The target was acyl carrier protein from Bacteroidota.

Target sequence: MERNELLNEFKTRLRPYVTDKEVLEDFDEQTHLTNDLHINSAHVIDVVLDVENAFDILIDDASFEKITTVGSCIDLIIEKTAEKLQ

Starting nanobody, numbered sequentially along its chain: QVQLAESGGGLVQPGGSLRLSCSASGGSIIFRGMGWYRQAPGKQRELVASIDSRADGRTNYADSVKGRFTISRDNVEKRVYLEMNNLKPEDTAVYYCNAERLRADYWGQGTQVTVSS

The two are predicted to dock like this:
């Protein structure tokens, strides 16, 4: 799956947790989940579980520090997808 | 590898209370939910209570324990608790901790709860 396709799919998975939908229209890889999208920190686990379902991957506790920007989340999805194919 | 450890079982008189605890160790794994099942002699294992890991913390209880049992969790410590009040002889069983993951469930070894005079 190409990176732009991953970005669009990830945006779909974030949408339920973003109150102001117009913020999603300015969405790029530098966008912060909490600072820019204002996703409540209590919902970070919800996002992780939705991503695990959507991409059929496993995300561990050690990866939580990487869940900051859209770009870092896409990098994590690619990393965990590669790990499951091994 | 993930291991679940139960504690808090024992012998108690009818009307008494017990608090079960379960902890997960041995891995950096995010569970979808945790809960308690029980199995009495000659019966099938049945769900007692579950709590999901999402922010809403949705709980589910068997009808036979509603109002008497309360499940709670500590996601940081990866623990789940079962407060059992007004215990009855029919609650006598081995209680198993369960943790749900995308592709697999994890189970503890079980802890015996006996409610008898």
């Amino acid at each position: 799956m190409e990176r732009n396709e991953l970005l669009n799919e990830f945006k779909t998975r974030l949408r339920p947790y973003v109150t102001d939908k117009e913020v999603l229209e300015d969405f790029d890889e530098q966008t912060h989940l909490t600072n820019d999208l204002h996703i409540n920190s209590a919902h970070v686990i919800d996002v992780v579980l939705d991503v695990e379902n959507a991409f059929d991957i496993l995300i561990d506790d050690a990866s939580f520090e990487k869940i900051t920007t859209v770009g870092s989340c896409i990098d994590l999805i690619i990393e965990k997808t590669a790990e499951k194919l091994q | 590898q993930v291991q679940l450890a139960e504690s808090g079982g024992g012998l108690v008189q009818p009307g008494g209370s017990l608090r079960l605890s379960c902890s997960a160790s041995g891995g950096s794994i995010i569970f979808r939910g945790m809960g308690w099942y029980r199995q009495a002699p000659g019966k099938q294992r049945e769900l007692v209570a579950s709590i999901d890991s999402r922010a809403d913390g949705r709980t589910n209880y068997a009808d036979s324990v509603k109002g008497r049992f309360t499940i709670s969790r500590d996601n940081v410590e990866k623990r789940v608790y079962l407060e059992m009040n007004n215990l009855k002889p029919e609650d006598t069983a081995v209680y198993y901790c369960n943790a749900e993951r995308l592709r697999a469930d994890y189970w503890g070894q079980g802890t015996q709860v006996t409610v008898s005079s």

All structures and binding effects described here were predicted by computation rather than measured.

A quick computational pass on the first step, I29T+R103G, suggested that it hurt binding. The binder's Ile29, in CDR1, had only grazed target Asp61, as its CDR3 residue Arg103 had target Asp56 and Leu58. Such faint contacts did not explain why the variant lacked a reliable pose. The starting design remained the parent.

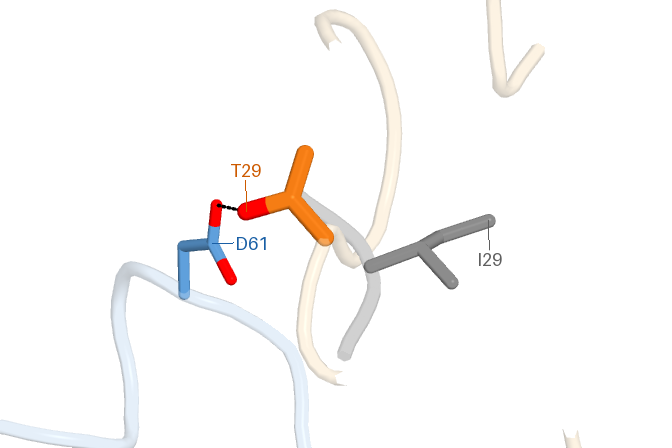
I29T beside target Asp61, with the old side chain gray, the new one orange and the target blue. Dashes in these pictures mark polar contacts in a single prediction; the text counts only contacts that most of the models share.

Model output for S28A+R103L indicated impaired binding. The binder's Ser28 had rested against target Asp61. Alanine removed its hydroxyl, while leucine at 103 removed a positive charge near target Asp56. Either loss might have mattered, but no trustworthy complex emerged to inspect.

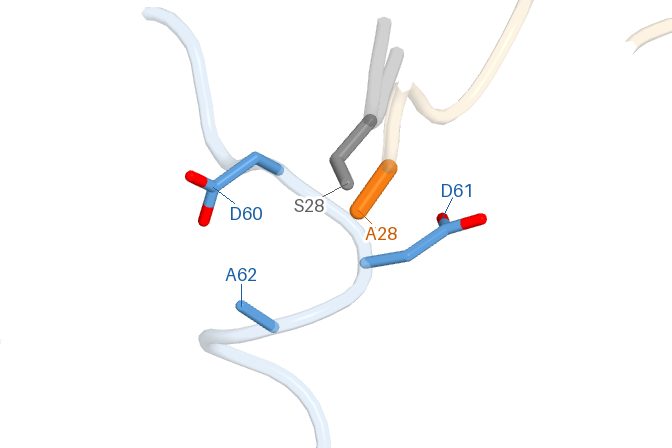
S28A beside target Asp60, Asp61 and Ala62.

Relative to the parent, R32T+L102F weakened the predicted association. The binder's Arg32 had hydrogen-bonded to target Asn53, and its Leu102 had lain against target Asp56. Threonine may have been too short or phenylalanine too bulky, though the variant could not be placed with confidence.

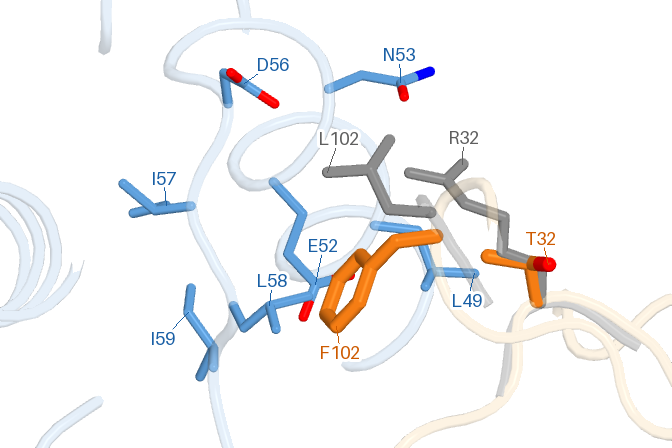
R32T+L102F laid onto the parent's pose, near target Glu52, Asn53, Asp56 and Leu58.

At a quick look, R32H+L102V seemed to hurt modelled binding. Both side chains became shorter, perhaps losing their reach to target Asn53 and Asp56. The pose was uncertain, and neither substitution could be blamed individually.

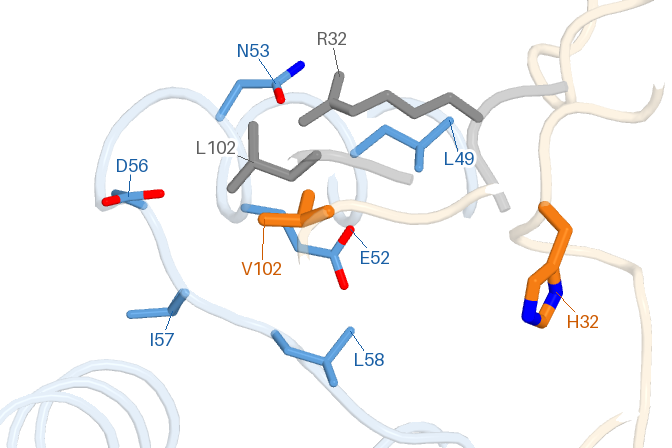
R32H+L102V near target Glu52, Asn53, Asp56 and Leu58.

For S28T+I29V, the model reported essentially unaltered binding. The binder's Thr28 made a backbone-to-backbone hydrogen bond with target Asp61, where serine had simply packed, and Val29 lost isoleucine's faint touch on that residue. That touch appeared dispensable, and the parent was kept.

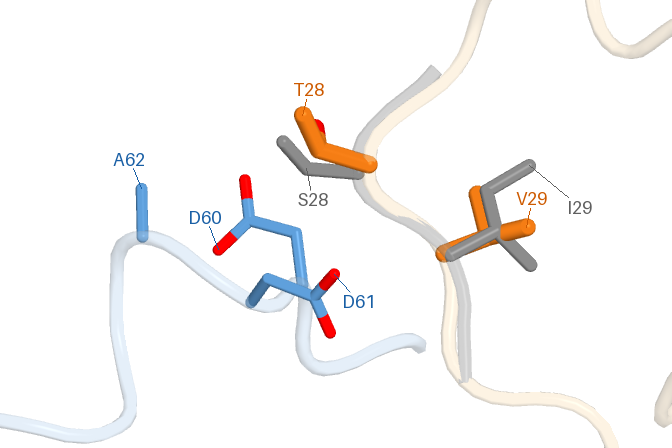
S28T+I29V beside target Asp60, Asp61 and Ala62.

Compared with the parent, L102N weakened the computed association. Asparagine is close to leucine in size but polar, and with it no dependable pose formed. This lone substitution suggested that binder position 102 needed a nonpolar surface, even against target Asp56.

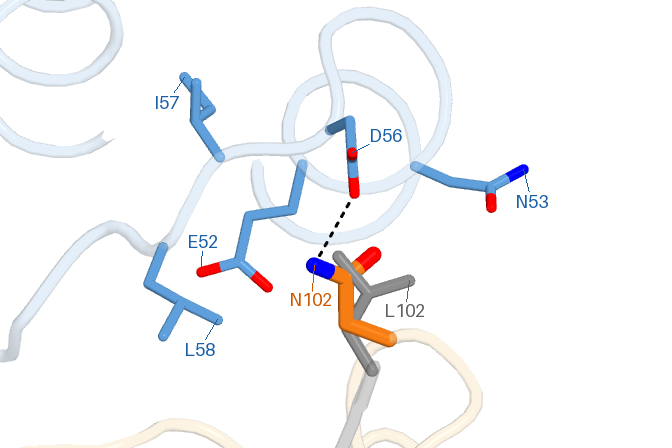
L102N near target Asn53, Asp56 and Leu58.

A quick prediction for R54F pointed to poorer binding. In CDR2, the binder's Arg54 had formed a salt bridge with target Asp50, hydrogen-bonded to Tyr17 and leaned on Asp46 and Leu49. Phenylalanine can pack but offers neither charge nor a hydrogen-bond donor, which probably explained the unresolved pose.

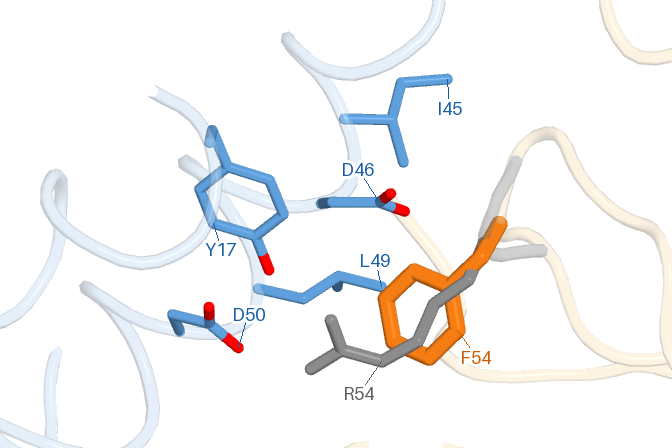
R54F laid onto the parent's pose, among target Tyr17, Asp46, Leu49 and Asp50.

Model output for I29M+R101Q showed about the same binding. The binder's Arg101 had paired with target Glu52 and contacted Leu58, whereas Gln101 met target Phe64 in a shifted pose. Met29 held no lasting contact, but the backbone of binder residues 102 to 104 gained hydrogen bonds to target Asp61, possibly offsetting the lost salt bridge. Neither substitution was kept.

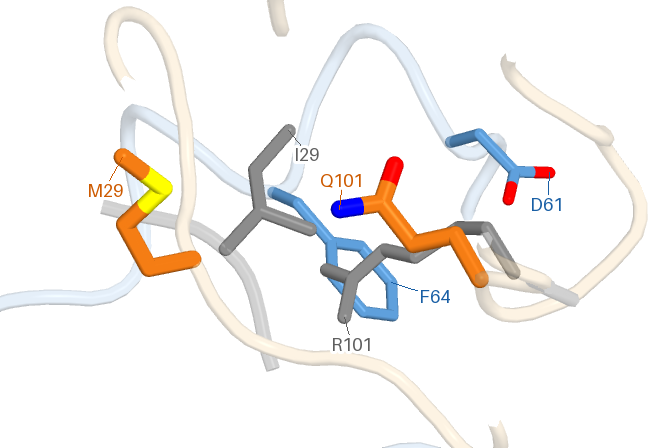
I29M+R101Q near target Asp61 and Phe64, with the old binder laid onto the new pose.

Against the parent, F31Y+R103S weakened the expected association. The binder's Phe31 had only brushed target Leu49, and its Arg103 was similarly peripheral. The variant had no credible placement, and the old contacts offered little explanation.

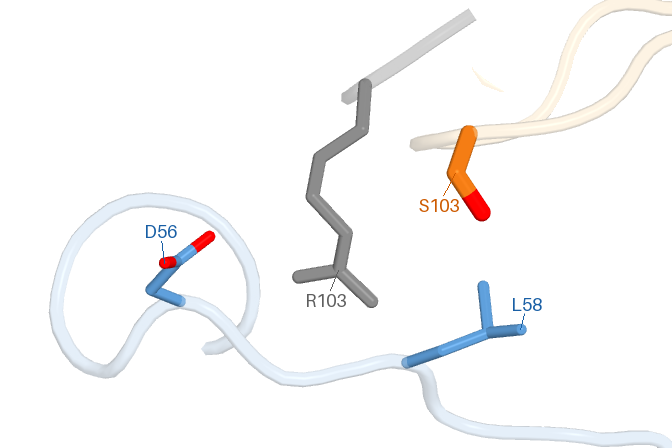
R103S beside target Asp56 and Leu58.

On a quick pass, A55S+R103H seemed to help predicted binding. The binder's Ser55 kept alanine's backbone hydrogen bond to target Asp46 and added another through its hydroxyl. His103 hydrogen-bonded to target Asp56, which arginine had scarcely met. Elsewhere, binder Ser28 gained bonds to the backbone of target Asp61 and Ala62, and binder Ile30 reached target Ile59. Compact donors plausibly suited the two aspartates, though their contributions could not be separated. This variant became the parent.

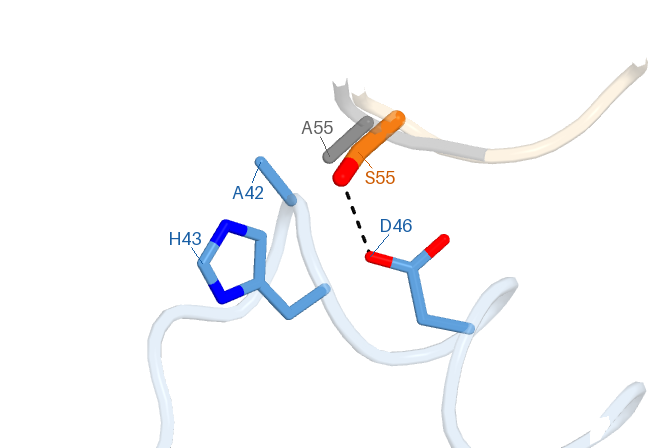
A55S beside target Ala42, His43 and Asp46.

The model's output for S28G+I30L was greatly impaired binding. The binder's Ile30 had nestled against target Ile59, Asp60, Asp61 and Phe64, and leucine's different branching may have fitted poorly there. Glycine also removed the Ser28 hydroxyl that had bonded to the target backbone. No convincing pose remained.

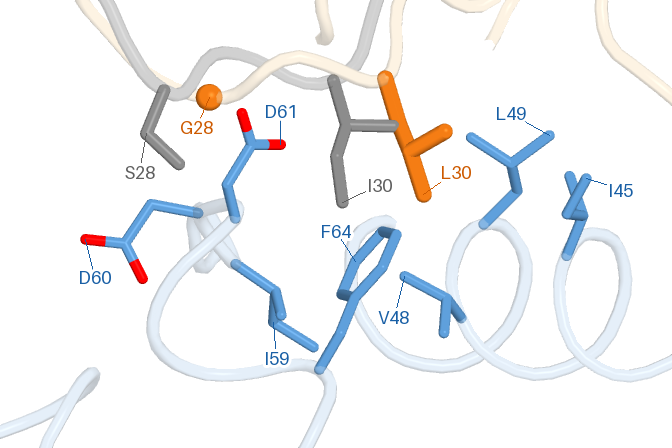
S28G+I30L near target Ile59, Asp60, Asp61 and Phe64.

Relative to the parent, R54K+R101Y sharply weakened the modelled association. Lysine kept the charge at binder position 54 but lacked the branched guanidinium that had engaged target Tyr17 and Asp50 together. Charge alone may have been insufficient, although tyrosine could also have disturbed the contact between binder position 101 and target Leu58. The pose was too uncertain to tell.

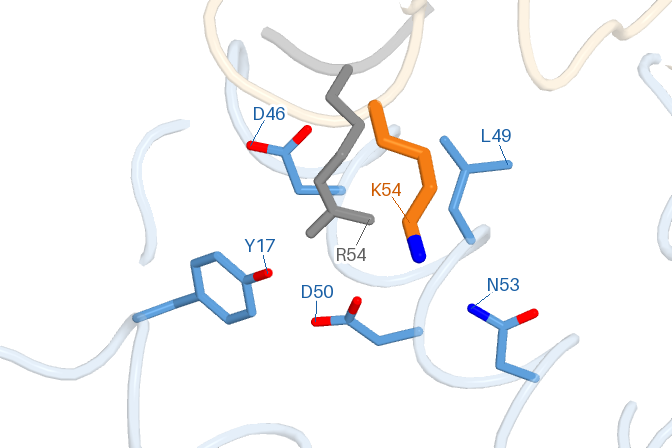
R54K laid onto the parent's pose, near target Tyr17, Asp46 and Asp50.

A quick computed assessment of S28G+S53R suggested that it helped binding. The binder's Arg53 lay against target Ile45 and Leu49, which serine had hardly reached, presumably using its long hydrocarbon stem. Gly28 replaced serine's hydrogen bonds with a backbone-to-backbone bond to target Asp61. Binder Arg32 gained packing against target Leu49 and a bond to its backbone, while binder Ile30 lost target Ile59. Both substitutions were carried forward. Glycine's acceptability here cast suspicion on I30L in the earlier pairing.

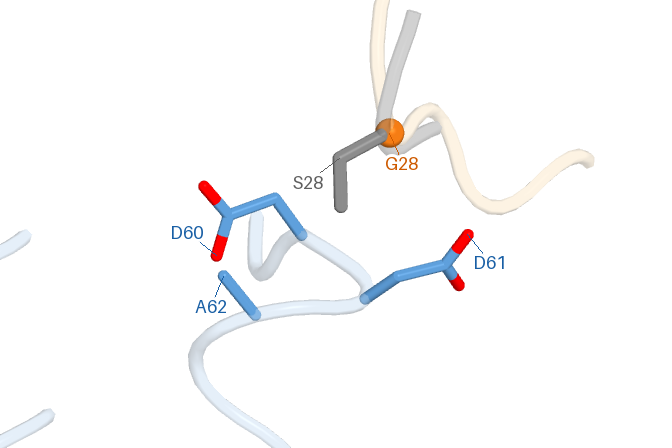
S28G beside target Asp60, Asp61 and Ala62.

Model output for D52T showed improved binding. Neither aspartate nor threonine at binder position 52 touched the target consistently, so the effect seemed indirect. Binder Ile30 and Leu102 gained packing against target Asp61 and Asn53, respectively, while binder Arg53 lost target Leu49. Removing a negative charge near an acidic surface may have helped, or CDR2 may have settled differently. This became the parent.

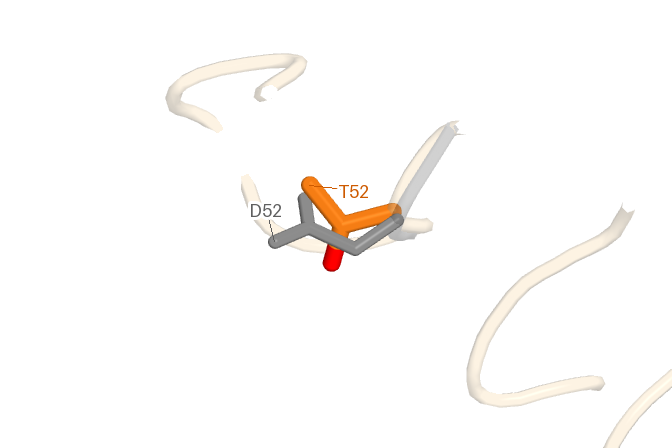
D52T, with no target residue close enough to be drawn.

Measured against the parent only by prediction, R101I did not appreciably alter the association. Isoleucine contacted target Leu58 as arginine had, although binder Leu102 lost its own contact there. The charge at 101 thus appeared unnecessary in this background, but the parent was retained.

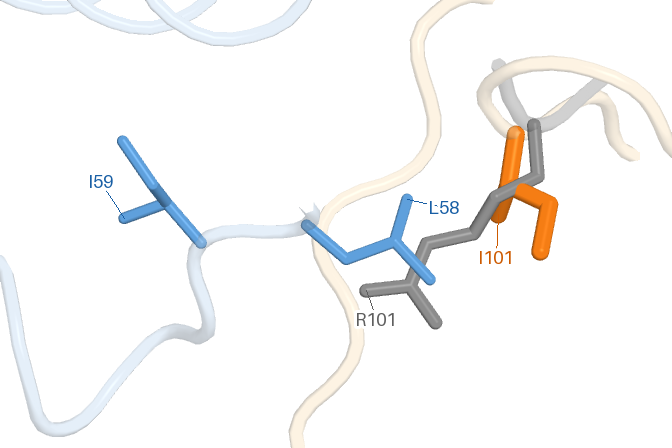
R101I beside target Leu58 and Ile59.

In a quick modelling pass, I29T+R101I seemed binding-neutral. Binder Ile101 again met target Leu58 as Leu102 lost it, and Thr29 gave up a marginal touch on target Asp61. The parent stayed. Tolerance of I29T hinted that R103G had caused the first step's decline, though the background had since changed.

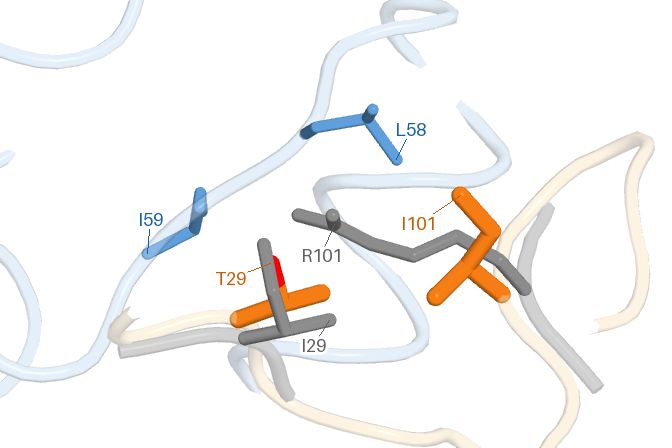
I29T+R101I, with target Leu58 and Ile59.

The best design carried S28G+D52T+S53R+A55S+R103H. It had a confidently modelled interface and was predicted to bind far better than the starting nanobody.

Final sequence: QVQLAESGGGLVQPGGSLRLSCSASGGGIIFRGMGWYRQAPGKQRELVASITRRSDGRTNYADSVKGRFTISRDNVEKRVYLEMNNLKPEDTAVYYCNAERLHADYWGQGTQVTVSS

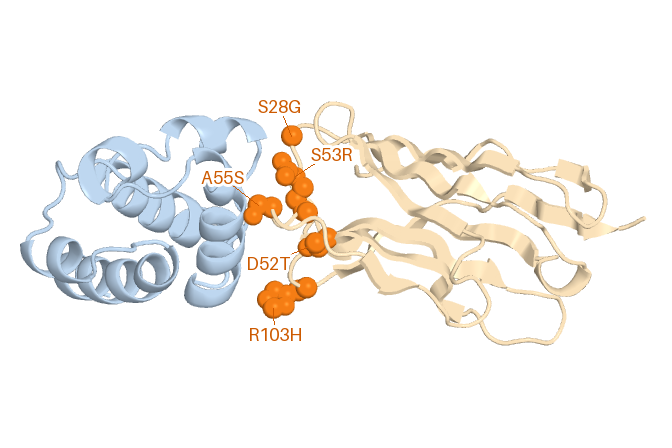
The final complex, with the target pale blue, the binder pale orange and side chains that differ from the start as orange spheres.

Overall, the predictions favored a binder that met this target's acidic residues with positive charges and hydrogen-bond donors while covering its nonpolar patches. In CDR2, that meant Arg54 for target Tyr17, Asp46 and Asp50, a small hydroxyl at 55 for target Asp46, a long side chain at 53 for target Ile45, and neutral threonine at 52. In CDR1, Ile30 covered target Asp60, Asp61 and Phe64, and Arg32 engaged target Leu49 and Glu52. Target Asp61 was also held by the binder's Gly28 backbone and a salt bridge from framework Lys78. In CDR3, the favored residues were nonpolar Leu102, against target Asn53, Asp56 and Leu58, and His103, bonded to target Asp56.

Binder positions 29 and 101 accepted several side chains. The predictions argued most directly against phenylalanine at 54, asparagine at 102 and aspartate at 52. From paired substitutions only, they also discouraged replacing binder Ile30 or Arg32, or exchanging Arg54 for lysine.